# Mutating a minibinder against ribosomal protein bS20

The target is small ribosomal subunit protein bS20 from a Bdellovibrionales bacterium.

Target sequence: MATHKSAEKADRQSKVRAIRNQSLRAEAKTAVKRVRAQIAAGVKGEALEGLLKNAQSTLRRAASKGVLKPETVSRYVSRLSSAAHRASK

Starting binder: SNTEPISSNQMINNTEILVEVLEDWLPDLPDYTPEKTEEFLDFLRNILANLILRYLASGKYKKEPEKAAEAIRLIEEFNRLIAEIRAKQ

Folding the sequences together gives this model.
């Protein structure tokens, strides 16, 4: 049987983990949005390739930790490609 | 990245991307501190400011008033979303 002190510690640890997972999800989403905005700013060529590679790596990490669904990752990748295409015209 | 003039279509397309970034970001607002929110808004505003200066340098707004009006509408939408986000802080 857990003591009152042990239950309070477990509750605090659960809340810390939830905050960390939310932060990771938010950072992954923001990283993708930063790349979309950099595409709008005119980033191209090798610099763009680096930004895309980094964004995809961030998304894969978030998906592997279960904080993003695969469908969400696919949608973000599609939006990056669409933004790059529109900005190139 | 720089001062290179842009066309009316580039102004429209790239401002539209920035509006979409804000729209996609808005549901995630509860995940951010006010400080991180302002940092991201400033990042996007600086990109838009650069686009506006490059569009003005092109002079194209004088010859293409309907496209200039569409660009202005998108800039106004961007600013309205910024105000909405700040009101929720």
């Amino acid at each position: 049987m857990a003591t009152h002190k042990s239950a309070e510690k477990a509750d605090r640890q659960s809340k810390v983990r939830a905050i960390r997972n939310q932060s990771l999800r938010a950072e992954a989403k923001t990283a993708v949005k930063r790349v979309r905005a950099q595409i709008a700013a005119g980033v191209k060529g090798e610099a763009l390739e680096g930004l895309l590679k980094n964004a995809q790596s961030t998304l894969r990490r978030a998906a592997s930790k279960g904080v993003l669904k695969p469908e969400t990752v696919s949608r973000y990748v599609s939006r990056l490609s669409s933004a790059a295409h529109r900005a190139s015209k | 990245s720089n001062t290179e003039p842009i066309s009316s279509n580039q102004m429209i397309n790239n401002t539209e991307i920035l509006v979409e970034v804000l729209e996609d970001w808005l549901p995630d607002l509860p995940d951010y501190t006010p400080e991180k929110t302002e940092e991201f808004l400033d990042f996007l505003r600086n990109i838009l400011a650069n686009l506006i200066l490059r569009y003005l340098a092109s002079g194209k707004y004088k010859k293409e008033p309907e496209k200039a009006a569409e660009a202005i509408r998108l800039i106004e939408e961007f600013n309205r979303l910024i105000a909405e986000i700040r009101a929720k802080q």

Every structure and every statement about binding here comes from computation, with no experimental measurement behind it.

## Helix 2 and positions off the contact surface

Round 1 makes F40E in the binder's second helix, and the variant ranks far below the parent, the best design so far. The F40 ring lies against target T30 and R34. Glutamate could in principle pair with the arginine, yet the variant has no reliably modelled pose, which suggests that nonpolar bulk matters more here than a complementary charge.

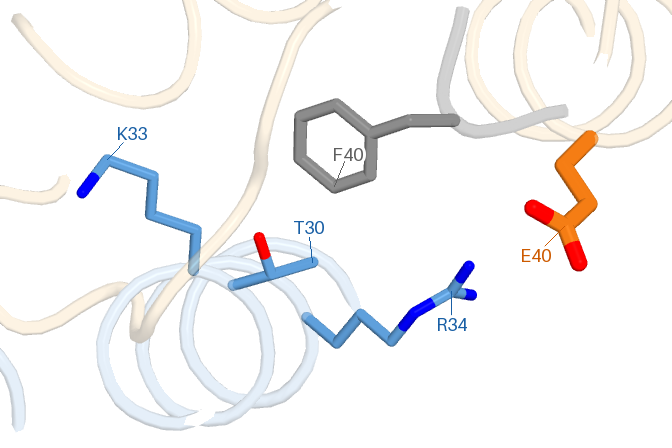
F40E beside target T30, K33 and R34, with the old side chain in gray, the new one in orange and target residues in blue. Dashes in these pictures mark polar contacts in a single prediction; a bond that most other predictions lack is treated as absent in the text.

Round 2 introduces V19I in helix 1, which is predicted to be strongly deleterious. V19 has no steady contact with the target, so the interface does not explain why an added methylene leaves the binder without a dependable pose.

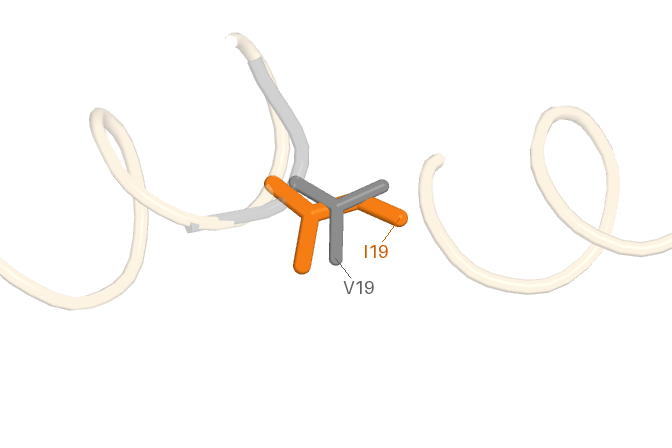
V19I on the parent's pose, with no target residue near enough to draw.

In round 3, R45Q in helix 2 gives a much poorer predicted binder. R45 also lacks a lasting target contact. The mutation removes a positive charge and the placement becomes uncertain, but the contacts offer no reason.

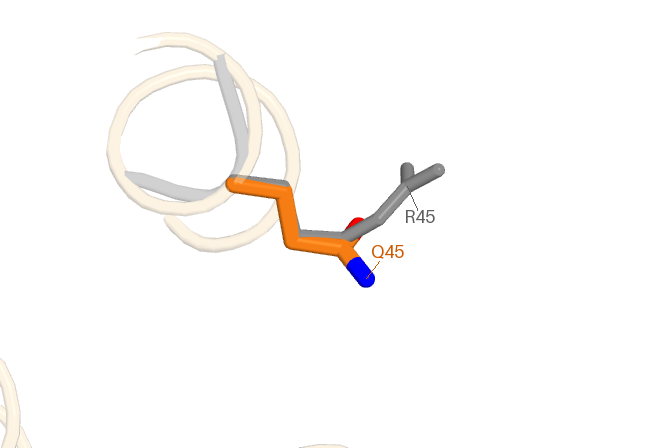
R45Q on the parent's pose, with no target residue in range.

## The contact face of helix 1

Round 4 combines E16R, L18I and W25F, and ranks far lower, with no trustworthy pose. In the parent, E16 grazes target R86, L18 rests on A37 and A40, and W25 lies against K33. Arginine may repel R86, isoleucine branches closer to the backbone than leucine, and phenylalanine offers a smaller ring. Their effects cannot be separated.

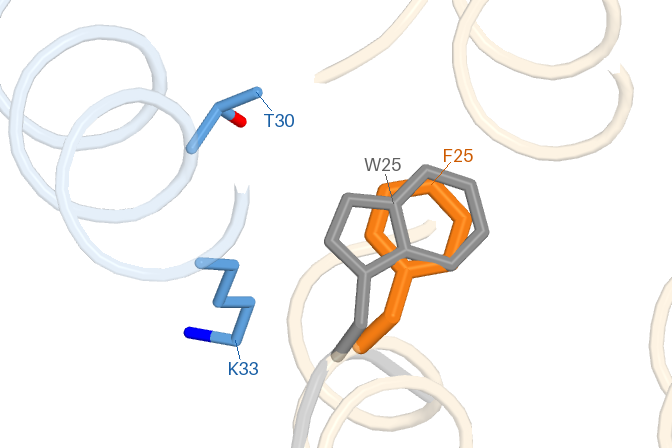
W25F on the parent's pose, beside target T30 and K33.

With L18T, W25V and F43Y, round 5 is expected to yield a much weaker binder. The first two mutations shrink the side chains covering the target's alanines and K33, while the third adds a hydroxyl to the helix 2 ring that meets R34 and Q38. Lost nonpolar surface could explain why no convincing pose emerges, though no single mutation is isolated.

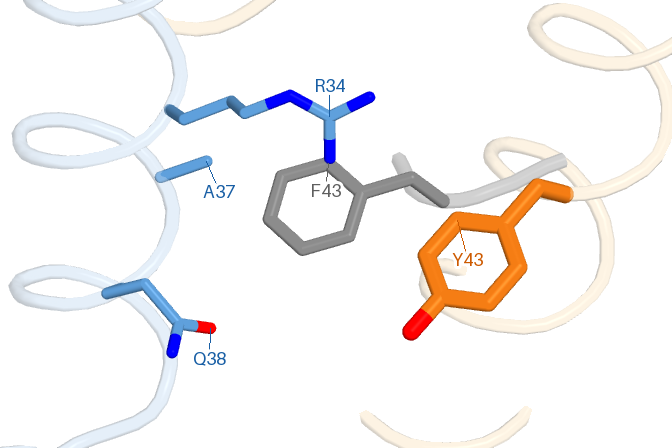
F43Y on the parent's pose, beside target R34, A37 and Q38.

Round 6 tests E20F alone, and it is predicted to be highly deleterious. Binder E20 forms salt bridges with target R36 and R86. A phenyl ring cannot neutralize either arginine, a likely reason the complex no longer has a well-defined arrangement.

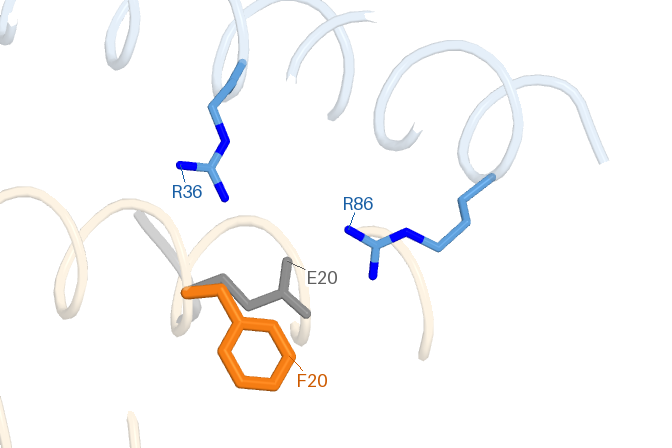
E20F on the parent's pose, with target R36 and R86.

Round 7 pairs I17L with D28P and ranks far beneath the parent. Binder I17 fits against target A40, A83 and R86, while D28 lies along K29 and forms salt bridges with K29 and K33. Leucine changes the shape of the first contact. Proline removes the charge and the backbone NH that a helix uses for hydrogen bonding. Either could account for the unreliable pose.

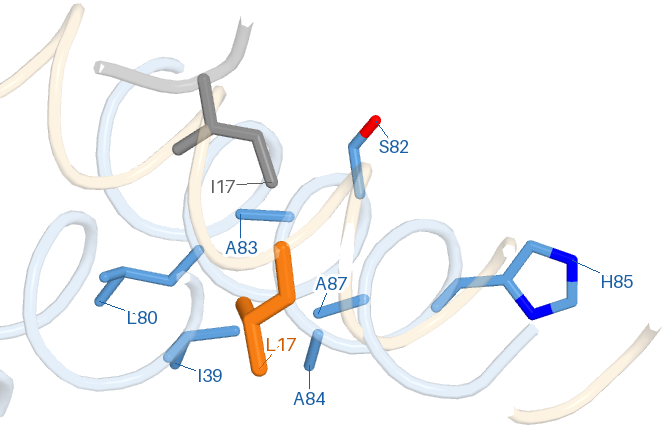
I17L on the parent's pose, near target residues including I39, A83 and A87.

I17M and L51G, in round 8, make a far poorer predicted binder whose placement is doubtful. Methionine is more flexible than the isoleucine it replaces. L51, in helix 2, only brushes target A40, but glycine could destabilize that helix. Both substitutions tried at I17 have companions, so its tolerance remains unknown.

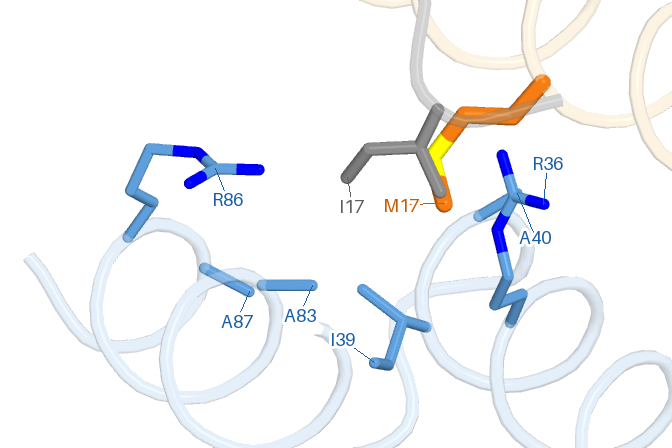
I17M among target R36, I39, A40, A83, R86 and A87.

## The connecting loop and helix 3

Round 9 makes Y32F and I47F, a pair predicted to be strongly deleterious. Y32, in the loop after helix 1, rests on target A26 and T30 and hydrogen bonds to T30 and the A26 backbone. Phenylalanine lacks the hydroxyl for such bonds. In helix 2, a ring may be too bulky where I47 meets A37 and A41. Without a dependable pose, both explanations stay tentative.

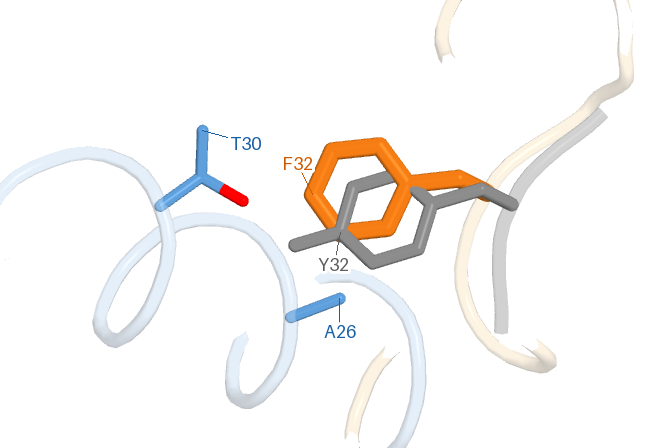
Y32F on the parent's pose, beside target A26 and T30.

In round 10, E76K in helix 3 ranks far higher and becomes the parent. Neither side chain contacts the target steadily, but the interface shifts elsewhere. The binder's P30 backbone gains a hydrogen bond to target Q22, D31 gains a salt bridge to K29, and Y32 gains a hydrogen bond to K33. Meanwhile D31 leaves Q22, and E20 loses its salt bridge to R36. The effect appears indirect, perhaps acting through the binder's own fold.

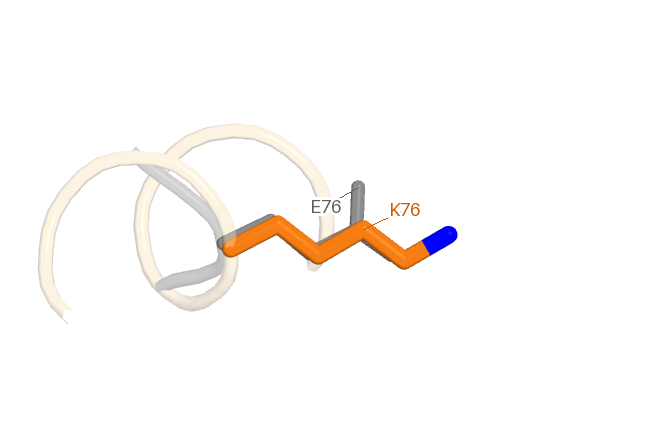
E76K with the old binder laid onto the new pose and no target residue close enough to draw.

Round 11 brings N14T, D24S and Y32I, and the result is expected to be a much weaker binder. In the parent, N14 touches target A40 and bonds to its backbone, D24 pairs with R36, and Y32 rests on A26 while bonding to K33. The mutations shorten one polar side chain, remove a charge and discard a ring with its hydroxyl. Any of these could underlie the lack of a credible pose.

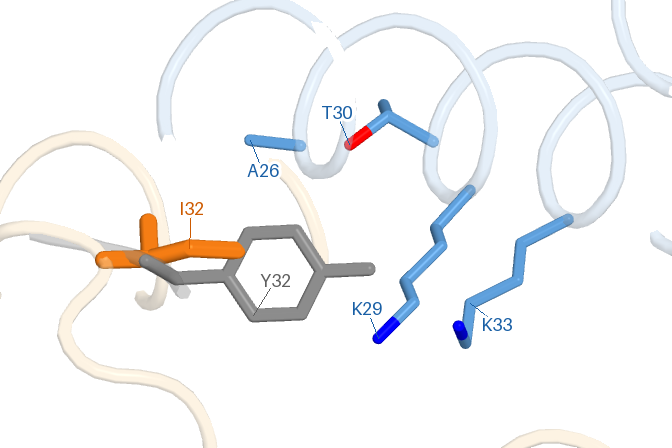
Y32I on the parent's pose, beside target A26, K29, T30 and K33.

Round 12 combines P30G, K60E and I82V into a better predicted binder, and all three are carried forward. Position 30, at the end of helix 1, loses its backbone bond to target Q22. Position 60 in a loop and position 82 in helix 3 have no steady target contact before or after. Also lost are the binder's D31 salt bridge to R25, the Y32 bond to K33 and the F40 contact with T30. These losses do not explain the improvement, and no mutation can be credited alone.

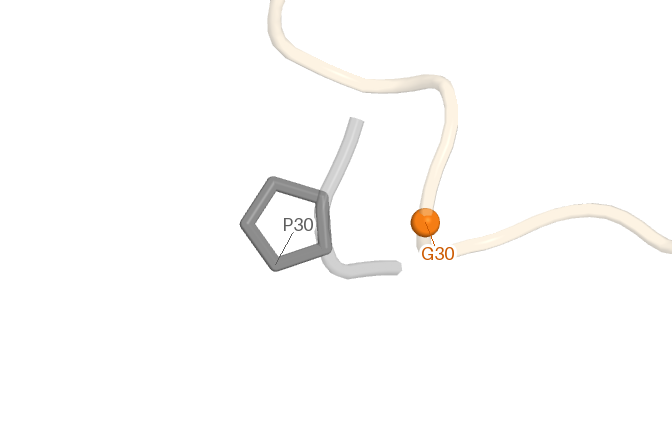
P30G, with no target residue near enough to draw.

## The N-terminal end of the interface

In round 13, N14R with E23Q is predicted to be beneficial, and this variant becomes the parent. Binder N14 hydrogen bonds to the backbone of target A40. The longer arginine still touches A40 but reaches A87, resting against it and bonding to its backbone. I17 also gains contacts with R86 and A87. Position 23 stays clear of steady contact, so R14 is the likelier contributor, although the two arrive together.

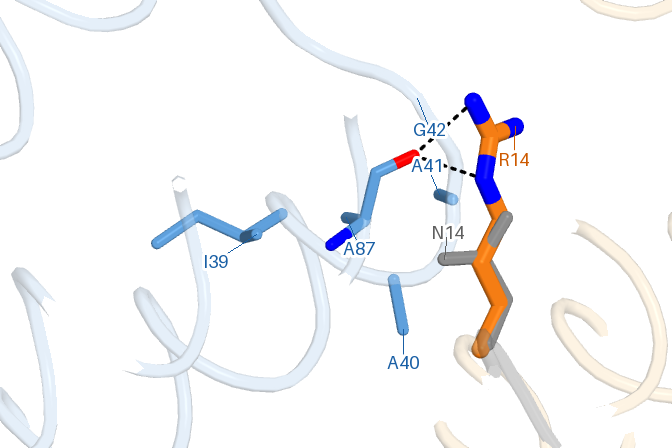
N14R beside target I39, A40, A41, G42 and A87.

Round 14 tries S7E in the N-terminal loop, which is predicted to be neutral and is not kept. S7 only skims target K89, and glutamate forms no lasting contact with it. Elsewhere, binder E16 loses its salt bridge to R86. An opposite charge nearby apparently achieves little when the two side chains do not stay together.

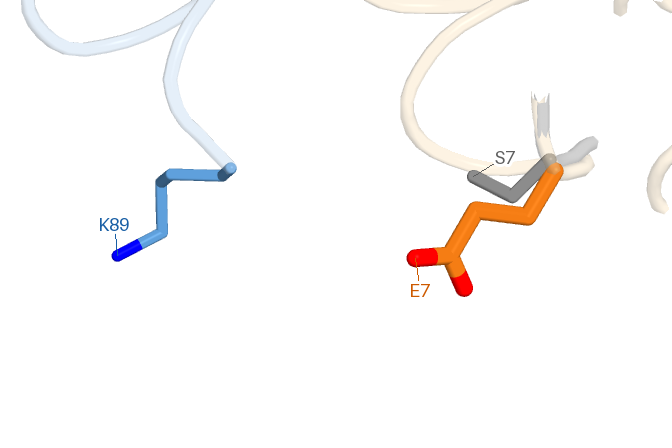
S7E near target K89.

R14G, in round 15, ranks lower than the parent. Glycine hardly touches target A40 and loses both the packing and the hydrogen bond at A87, while I17 gives up R86 and A87. This reverses the contact gains of round 13 and supports a role for the arginine's reach, though glycine may also loosen the helix.

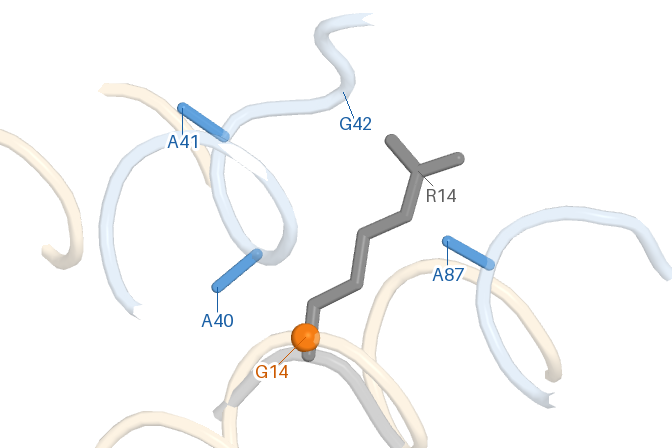
R14G beside target A40, A41, G42 and A87.

Round 16 combines E16Q, L18Y and F43Q, giving a far poorer predicted binder with no reliable pose. Q16 lacks the charge that pairs E16 with target R86. Tyrosine may crowd A37 and A40, where L18 fits, and glutamine removes the F43 ring from R34, A37 and Q38. The individual costs are unknown.

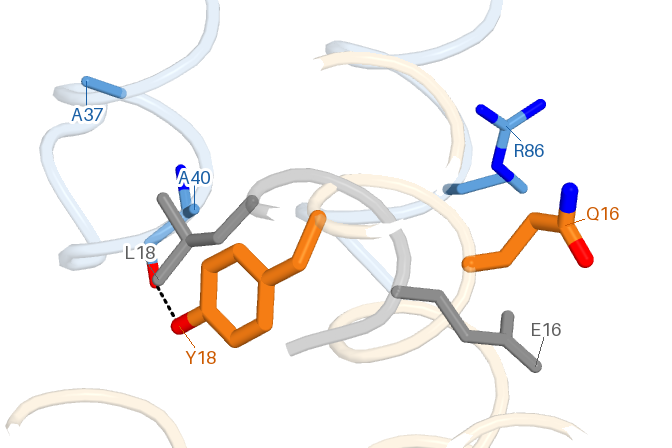
L18Y and E16Q with target A37, A40 and R86.

## The complete interface

The best design is the round 13 variant, which carries N14R, E23Q, P30G, K60E, E76K and I82V. It ranks far above the starting binder, and its interface is predicted with confidence.

Final binder: SNTEPISSNQMINRTEILVEVLQDWLPDLGDYTPEKTEEFLDFLRNILANLILRYLASGEYKKEPEKAAEAIRLIKEFNRLVAEIRAKQ

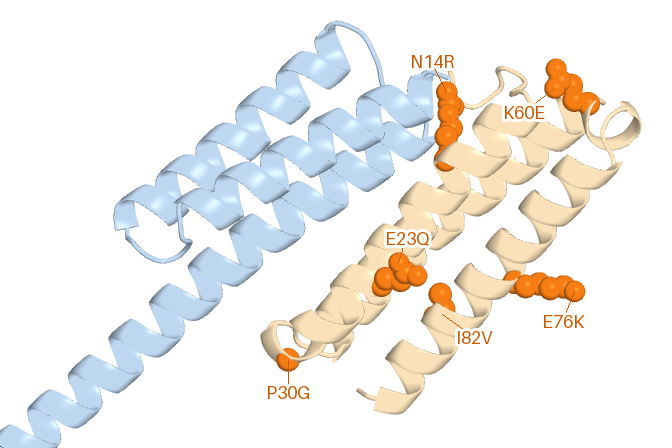
The final complex, with the target in pale blue, the binder in pale orange and side chains that differ from the start as orange spheres.

The predictions favor a nonpolar surface bordered by acidic residues. Binder I17, L18 and I47 cover the target's small alanines, including A37, A40, A41 and A83. V21 and the aromatic W25, F40 and F43 lie against the long side chains of K33, R34 and R36. Around them, E16 and E20 pair with target R86, D24 with R36 and R79, and D28 and D31 with K29, while D28 also reaches K33.

At the edges, the models favor hydrogen bond donors. Binder N13, R14 and R54 bond to the target backbone at R86, A87 and A41, respectively, and Y32 bonds to T30.

The clearest changes to avoid are those tested singly: glutamate for the ring at 40, a ring for the acid at 20, and glycine for the arginine at 14. Evidence for the other contact positions comes from combined mutations or the modelled structure alone. Positions off the interface also need care, since the predictions strongly disfavor V19I and R45Q and strongly favor E76K.